# Minibinder design against a PilZ domain-containing protein

The target was a PilZ domain-containing protein from a Pseudomonadota bacterium.

Target sequence: MSVENKRGSDRKDTLNLLDYVVIDEHGTKKERAMARTLNVSEKGILVETHIRFEKGQELLITIGLKNELFEVRGRVAHTEDCGLEAFCSGVEFFEVKPDELIILRKFLEAFNKQQQERQSSD

Starting binder sequence: SIKKLIKEIERIAKQMEELLKDEDPNNKLIFKLFKKDKKEEIKKAKDDDEDGEEKIKKIKRRLLEDKKMIEKLLKRIKQ

In silico complex, binder last:
Amino acid sequence: MSVENKRGSDRKDTLNLLDYVVIDEHGTKKERAMARTLNVSEKGILVETHIRFEKGQELLITIGLKNELFEVRGRVAHTEDCGLEAFCSGVEFFEVKPDELIILRKFLEAFNKQQQERQSSD
Amino acid sequence: SIKKLIKEIERIAKQMEELLKDEDPNNKLIFKLFKKDKKEEIKKAKDDDEDGEEKIKKIKRRLLEDKKMIEKLLKRIKQ
């Protein structure tokens, strides 16, 4: 409930960039741009963008792990305004293959460790 | 001209790289992928004699939007 975090540095201390491609209803790759990763789990990713997504839009998302890229399909579950000229969207992963899940878990371990270290180094 | 547009895109990409120089390796890795994809888009657009310049203008516009986003995020993080 109430989490007093003296480490102050939340996920907004770093960019955590990602690359995405919007996929239309016919499977065609459309817009490609960059966004910010706010949070990630085995189920999905919370992204911050300059462009508002619509619920149900399919994205092909690429996130980085040292010398390795992880590409995953997701679908926008919700979108909300989350700051000045920014939108936050929850994107649910789908069709994640077993070998992709292994890579995703490595990414999550590194991502979570990175966030803990930044908070601790305050 | 197409050559002018490509030089402007390269300048913008260098500015973005400079913005990210002190960022962690994951941000640099993603930007490297993004740059590679943009270079491929430019190469394909150059091979299109009729629509090439228009396509490269769109690439530049999107790149400026991405740069603006990065600048805005870095300003907020610094604040």
């Amino acid at each position: 409930m109430s989490v007093e975090n003296k480490r102050g540095s939340d996920r907004k201390d770093t960019l955590n960039l990602l690359d995405y491609v919007v996929i239309d209803e016919h499977g065609t790759k459309k817009e490609r741009a960059m966004a910010r990763t706010l949070n990630v789990s085995e189920k999905g990713i919370l992204v911050e963008t300059h462009i508002r997504f619509e619920k149900g839009q399919e994205l092909l998302i690429t996130i980085g792990l040292k010398n390795e890229l992880f590409e995953v399909r997701g679908r926008v579950a919700h979108t909300e305004d989350c700051g000045l000229e920014a939108f936050c969207s929850g994107v649910e992963f789908f069709e994640v293959k077993p070998d992709e899940l292994i890579i995703l878990r490595k990414f999550l371990e590194a991502f979570n460790k990175q966030q803990q270290e930044r908070q601790s180094s305050d | 001209s197409i050559k002018k547009l490509i030089k402007e895109i390269e300048r913008i990409a260098k500015q973005m790289e400079e913005l990210l120089k002190d960022e962690d390796p994951n941000n640099k890795l993603i930007f490297k992928l993004f740059k590679k994809d943009k270079k491929e888009e430019i190469k394909k657009a150059k091979d299109d004699d009729e629509d090439g310049e228009e396509k490269i203008k769109k690439i530049k516009r999107r790149l400026l939007e991405d740069k603006k986003m990065i600048e805005k995020l870095l300003k907020r993080i610094k604040q």

All structures and binding effects described here were predicted by computation, not measured.

## The binder's second helix and its neighbours

The first candidate changed the binder's glutamate 23 to isoleucine and arginine 62 to histidine. Its predicted affinity came out far behind that of the starting design, which remained the running best. Glu23, in a loop, had rested against target Leu15, and Arg62, in the third helix, had formed a salt bridge with target Glu31. The variant could not be placed reliably on the target. A mostly neutral histidine would probably give up that bridge, but neither edit was tested alone.

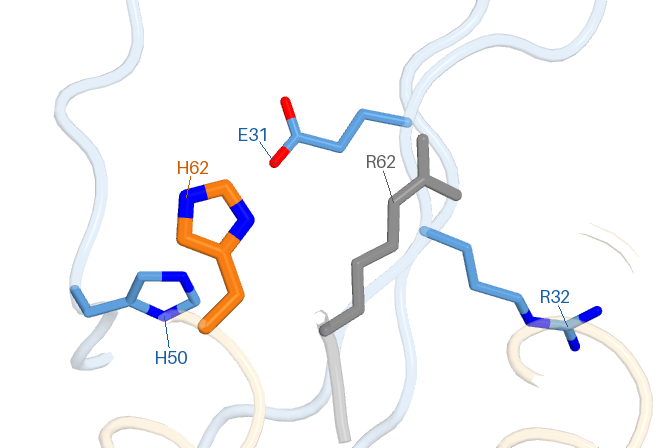
Arginine 62 to histidine near target Glu31, Arg32 and His50, with the old side chain gray, the new one orange and target residues blue. Each close-up shows one of several predicted models, with close polar atoms joined by dashes; the description keeps to bonds found in a majority of the models.

With asparagine 27 changed to leucine and aspartate 37 to tryptophan, both in the second helix, modelled binding strength seemed lower than for the running best. Asn27 had hydrogen-bonded to the backbone of target Asn16 and Leu17, while Asp37 had paired with target Arg32. No dependable pose emerged, though leucine's side chain cannot make those hydrogen bonds and tryptophan cannot make a salt bridge.

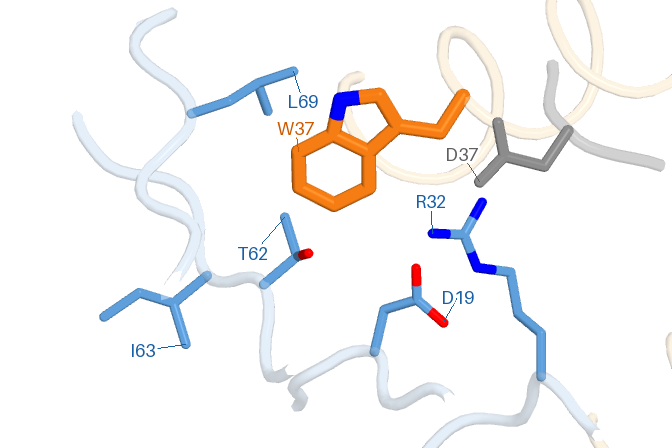
Aspartate 37 to tryptophan, with target Asp19, Arg32, Thr62, Ile63 and Leu69.

With phenylalanine 34 to proline and isoleucine 70 to alanine in place, the binder was predicted to bind far worse than the running best. Phe34 had lain against target Ala33 and Met34, and Ile70 had only grazed target Leu15, Leu17 and Met34. The new binding mode was uncertain. Both edits removed hydrophobic bulk, and proline may also have disrupted the second helix.

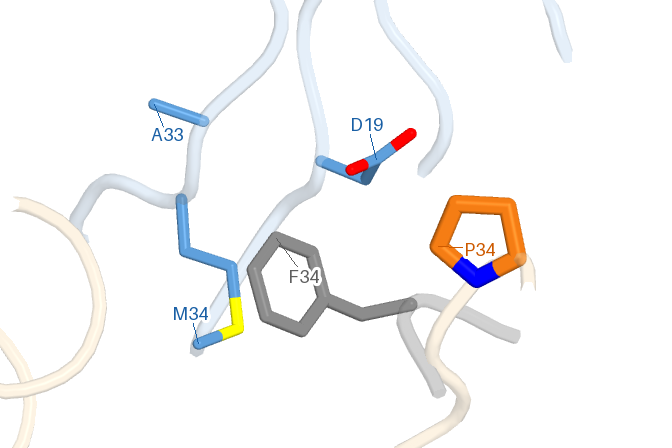
Phenylalanine 34 to proline, overlaid on the earlier pose beside target Asp19, Ala33 and Met34.

A candidate combining asparagine 26 to tyrosine with aspartate 66 to tryptophan performed far worse than the running best in the predictions. Asn26 had sat against target Gly64 and Leu65 and hydrogen-bonded to the backbone of target Lys66. Asp66, in the binder's third helix, had bonded to the backbone of target Met34. Large rings plausibly fitted poorly so near the target's main chain, although there was no reliable pose to confirm it.

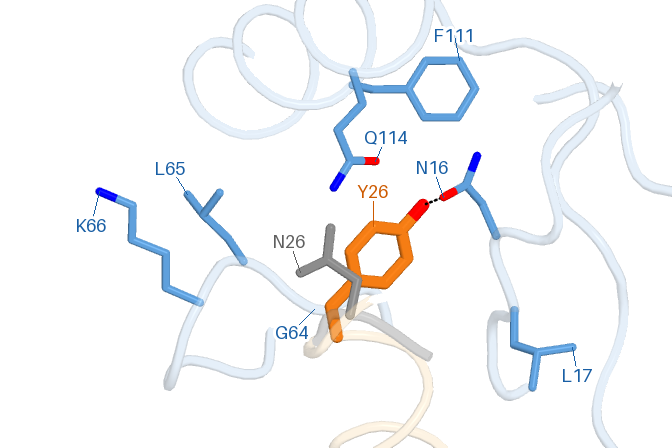
Asparagine 26 to tyrosine, with target residues including Gly64, Leu65 and Lys66.

With isoleucine 30 to valine and glutamate 41 to isoleucine, the binder appeared in the model to bind less tightly than the running best. Ile30 had nestled among target Leu17, Leu18, Thr62 and Ile63, whereas Val30 met target Met34 and Ala35 in a different pose. Glu41 had brushed target Arg32, and Ile41 found no lasting partner. The shorter valine may have underfilled the original site, but its effect was not isolated.

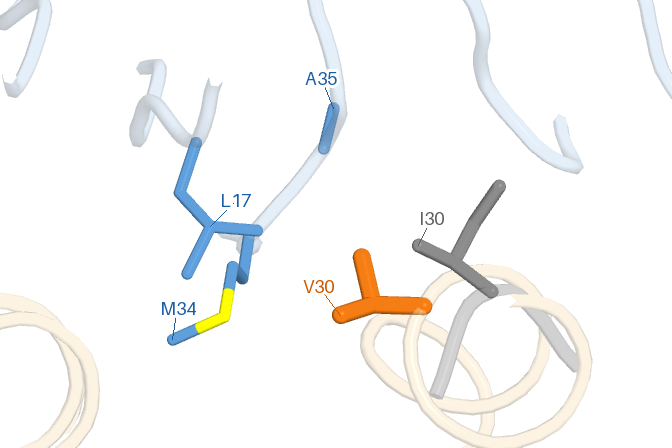
Isoleucine 30 to valine near target Leu17, Met34 and Ala35, with the old binder overlaid on the new pose.

The next candidate changed glutamate 23 to tryptophan and asparagine 26 to isoleucine, and its computed affinity fell far behind the running best. It had no well-defined position on the target. Isoleucine could not reproduce a side-chain hydrogen bond to the backbone of target Lys66, and tryptophan may have been too bulky beside target Leu15.

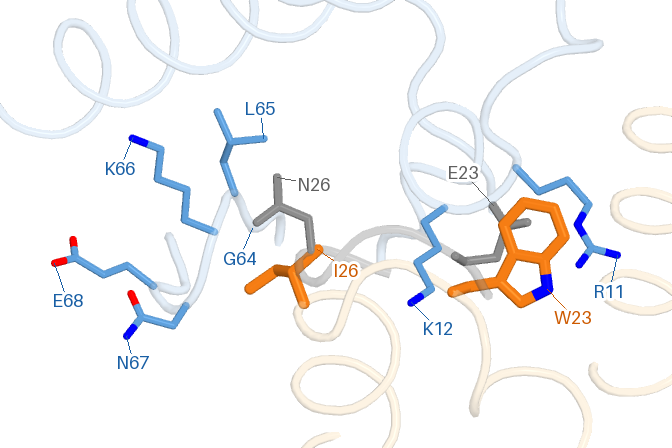
Asparagine 26 to isoleucine and glutamate 23 to tryptophan, with target Arg11, Lys12 and Gly64 through Glu68.

## The binder's loop and the start of its second helix

For glutamate 23 to aspartate alone, predicted binding strength seemed level with the running best. The shorter acid traded contact with target Leu15 for a hydrogen bond to target Thr14. Elsewhere, binder Met69 reached target His50, while binder Asn27 lost its bond to the backbone of target Asn16. Gains and losses may have cancelled, and the edit was not kept.

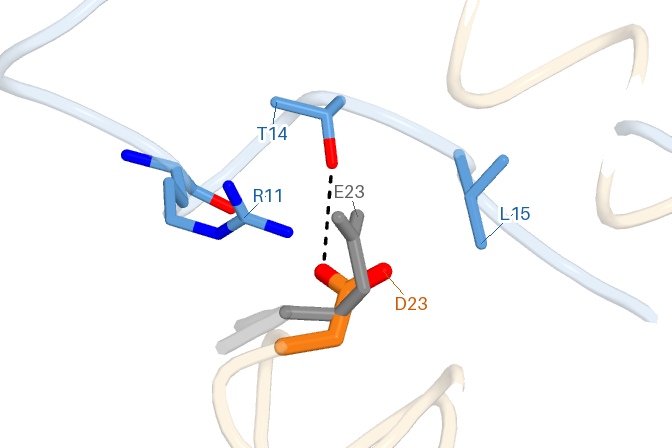
Glutamate 23 to aspartate, with target Arg11, Thr14 and Leu15.

With asparagine 26 to arginine and asparagine 27 to phenylalanine in place, the binder was expected to bind far worse than the running best. Both asparagines had hydrogen-bonded to target backbone, at Lys66 and at Asn16 and Leu17 respectively. The modelled complex was unreliable, but two much larger side chains could well have prevented that close approach.

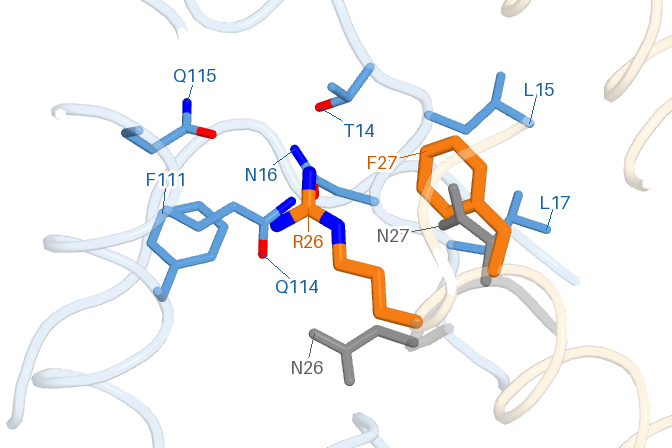
Asparagine 26 to arginine and asparagine 27 to phenylalanine, overlaid on the earlier pose near target Leu15, Asn16, Leu17 and Phe111.

The candidate with glutamate 23 to alanine and aspartate 24 to asparagine performed worse in the predictions than the running best. Asp24 had made a hydrogen bond to target Gln114 and a salt bridge with target Arg118, while Glu23 had touched target Leu15. Removing two negative charges from the loop may have weakened its attraction to the target, though the new pose was too uncertain to tell.

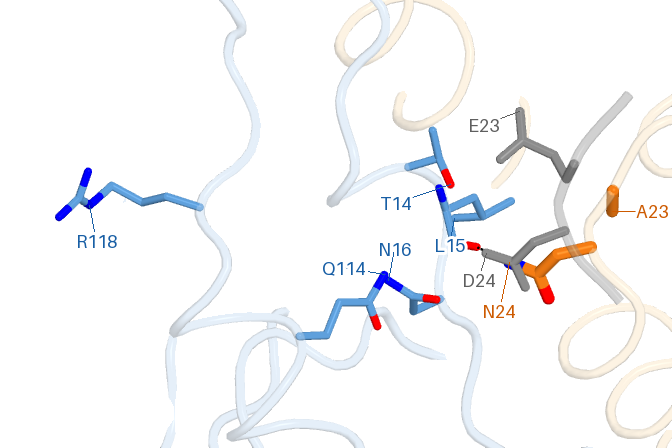
Aspartate 24 to asparagine and glutamate 23 to alanine, with target Thr14, Leu15, Asn16, Gln114 and Arg118.

With asparagine 27 to leucine and glutamate 41 to aspartate, the binder was modelled as binding far less tightly than the running best. No convincing pose was found. Glu41 had made only marginal contact with target Arg32, so suspicion fell on the loss of Asn27's bonds to target backbone. Both leucine 27 candidates fared poorly, but each carried a second edit.

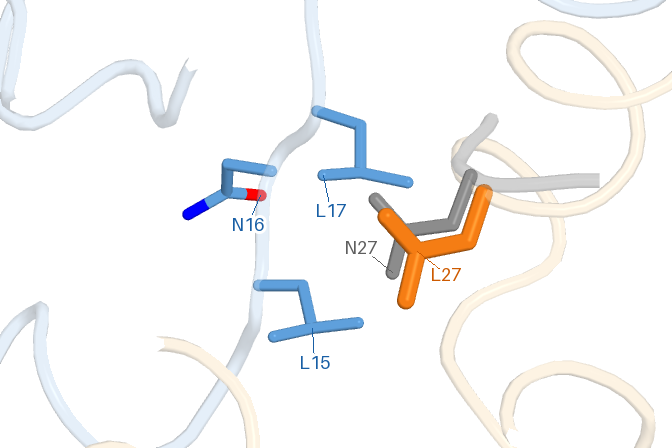
Asparagine 27 to leucine, overlaid on the earlier pose beside target Leu15, Asn16 and Leu17.

## The hydrophobic face

For phenylalanine 34 to asparagine, predicted affinity came out even with the running best, and the edit was not kept. The ring had covered target Ala33 and Met34, whereas Asn34 met target Leu15 in a different pose. Because the binder had moved, the tie did not show that the ring was dispensable in the original arrangement.

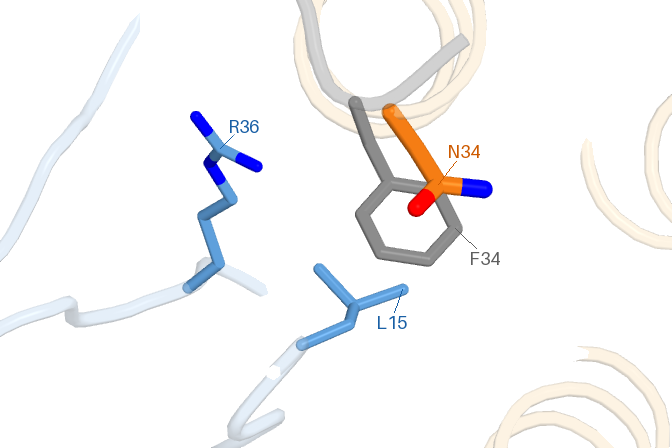
Phenylalanine 34 to asparagine near target Leu15 and Arg36, with the old binder overlaid on the new pose.

After leucine 73 was changed to tyrosine, computed binding strength seemed lower than for the running best. Leu73, in the third helix, had leaned on target Leu15 and Arg36, and the variant could not be positioned with confidence. A longer, rigid ring may have suited this spot less well than a compact aliphatic side chain.

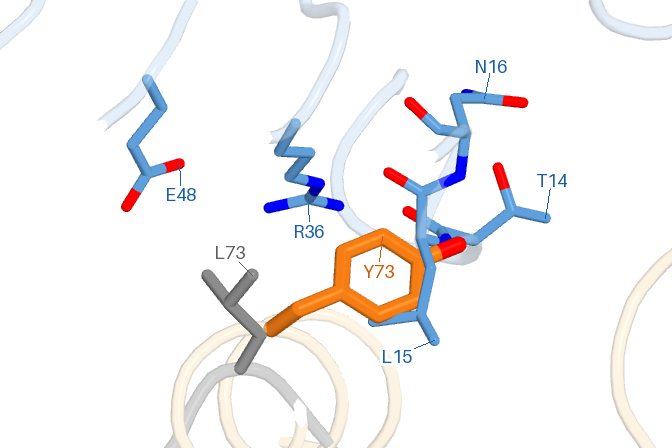
Leucine 73 to tyrosine, overlaid on the earlier pose near target Leu15, Arg36 and Glu48.

With isoleucine 30 to asparagine as its only edit, the binder was predicted to bind far worse than the running best. Ile30 had covered the largely nonpolar patch of target Leu17, Leu18, Thr62 and Ile63, and no trustworthy pose remained without it. A polar amide there would probably shed water without finding enough hydrogen-bond partners in return.

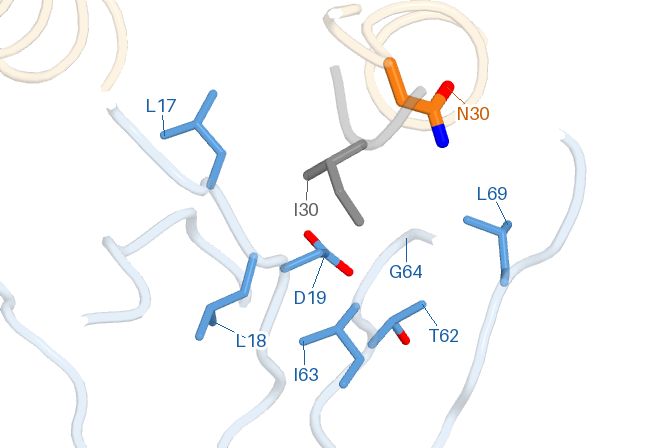
Isoleucine 30 to asparagine, overlaid on the earlier pose among target Leu17, Leu18, Thr62 and Ile63.

The phenylalanine 31 to tyrosine candidate performed on par with the running best in the predictions. Either ring lay against target Met34, suggesting room for the added hydroxyl. Binder Lys58 gained a salt bridge with target Glu31, and binder Met69 a contact with target His50, without evident benefit. The starting design was still the running best.

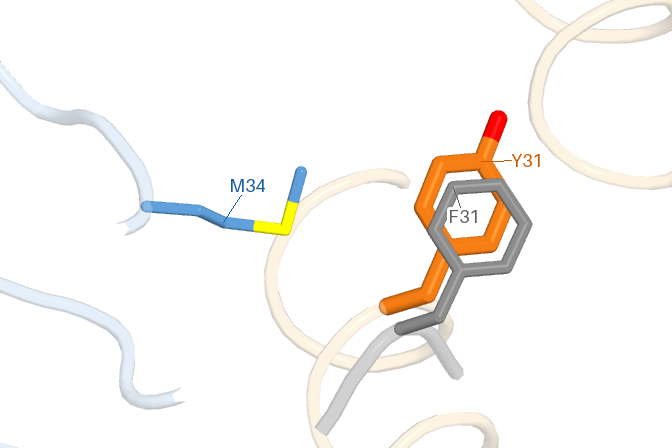
Phenylalanine 31 to tyrosine, with target Met34.

## The polar contacts and the third helix

With isoleucine 2 to lysine and lysine 72 to arginine, the binder appeared in the model to bind more tightly, and this candidate became the running best. Position 2, in the first helix, had no consistent target contact before or after. Arg72 kept the salt bridge with target Glu85, while binder Leu74 lost contact with target Leu15. Arginine can engage a carboxylate through two hydrogen bonds, but the contacts neither explained the gain nor assigned it to one edit.

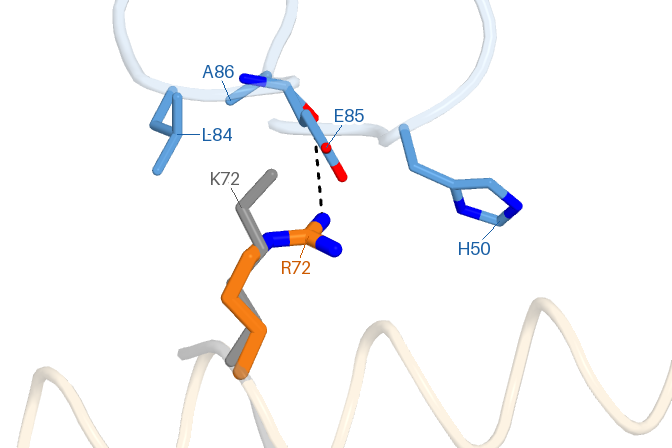
Lysine 72 to arginine, with target His50, Leu84, Glu85 and Ala86.

On that background, asparagine 26 to aspartate and asparagine 27 to serine put predicted affinity ahead of the running best, and both were carried forward. Asp26 stayed against target Gly64 and Leu65. It retained bonds to the backbone of target Lys66 and Asn67, though not the one Asn26 had made to target Gly64 in the running best. Ser27 bonded to the backbone of target Asn16 and Leu17, where Asn27 had by then bonded only to the latter.

Binder Asp24 also gained a bond to the backbone of target Asn16, and binder Leu73 met target Glu48. Binder Leu33 and Asp37 drew away from target Asp19, and binder Glu65 from target His50. Small polar side chains seemed to suit positions 26 and 27, although the two edits could not be credited separately.

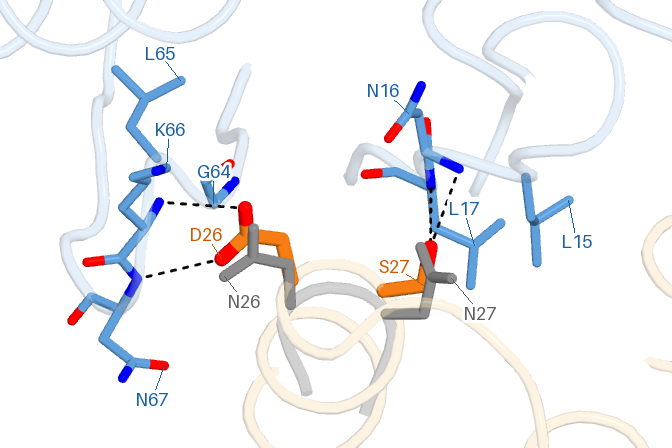
Asparagine 26 to aspartate and asparagine 27 to serine, with target Leu15 through Leu17 and Gly64 through Asn67.

For aspartate 37 to lysine, modelled binding strength seemed far higher than for the running best, which this candidate replaced. Asp37 had formed a salt bridge with target Arg32, and Lys37 lay against that same arginine despite their like charges, so this pairing did not explain the result. The benefit may have come from the surroundings: binder Lys38 gained a hydrogen bond to the backbone of target Arg32, Leu33 regained target Asp19, and Arg62 settled against target Glu31, although Leu73 left target Glu48.

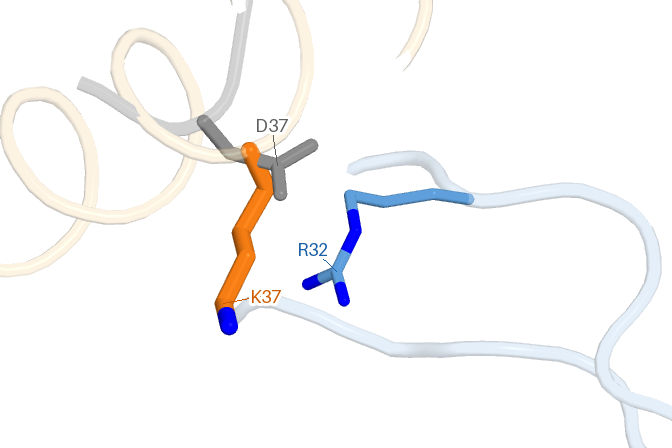
Aspartate 37 to lysine, with target Arg32.

With glutamate 65 to leucine and leucine 73 to phenylalanine in place, the binder was expected to bind worse than the running best, and neither edit was kept. Position 65 only skimmed target His50 in either form. Phe73 added target Ala35 and Glu48 to the existing contacts with Leu15 and Arg36, but binder Asp66 lost its bond to the backbone of target Met34. The ring may have nudged the third helix, consistent with the poor result for tyrosine there, though Leu65 could also have contributed.

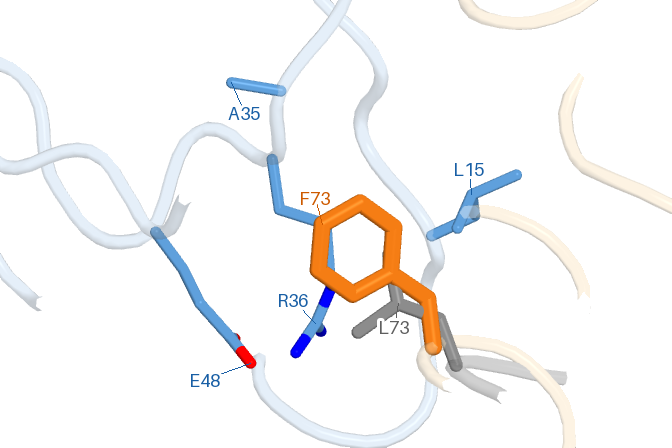
Leucine 73 to phenylalanine, with target Leu15, Ala35, Arg36 and Glu48.

## The whole interface

The best design overall carried isoleucine 2 to lysine, asparagine 26 to aspartate, asparagine 27 to serine, aspartate 37 to lysine and lysine 72 to arginine. It was predicted to bind far better than the starting design, and its interface was modelled with confidence.

Final binder sequence: SKKKLIKEIERIAKQMEELLKDEDPDSKLIFKLFKKKKKEEIKKAKDDDEDGEEKIKKIKRRLLEDKKMIERLLKRIKQ

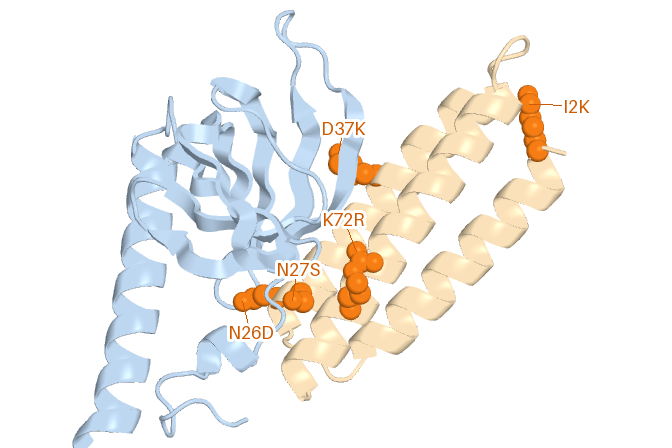
The final complex, with the target pale blue, the binder pale orange and side chains that differ from the start as orange spheres.

The predictions favored a binder with a hydrophobic centre. The clearest case was Ile30, against target Leu17, Leu18, Thr62 and Ile63. Binder Phe31 and Phe34 covered target Met34, with tyrosine tolerated at 31, and aliphatic Leu73 lay against target Leu15 and Arg36.

Around that centre, they favored small polar residues that reached target backbone: Asp26 at target Lys66 and Asn67, Ser27 at target Asn16 and Leu17, and Asp66 at target Met34. Binder Glu41, Arg62, Arg72 and Arg76 formed salt bridges with target Arg32, Glu31, Glu85 and Glu48 respectively. At position 37, lysine was strongly preferred to aspartate, even beside target Arg32.

The predictions argued against asparagine at binder position 30 and aromatic rings at 73. On the weaker evidence of paired edits, they also disfavored bulky or nonpolar residues at 26 and 27, valine at 30, proline at 34 and removal of both loop acids at 23 and 24.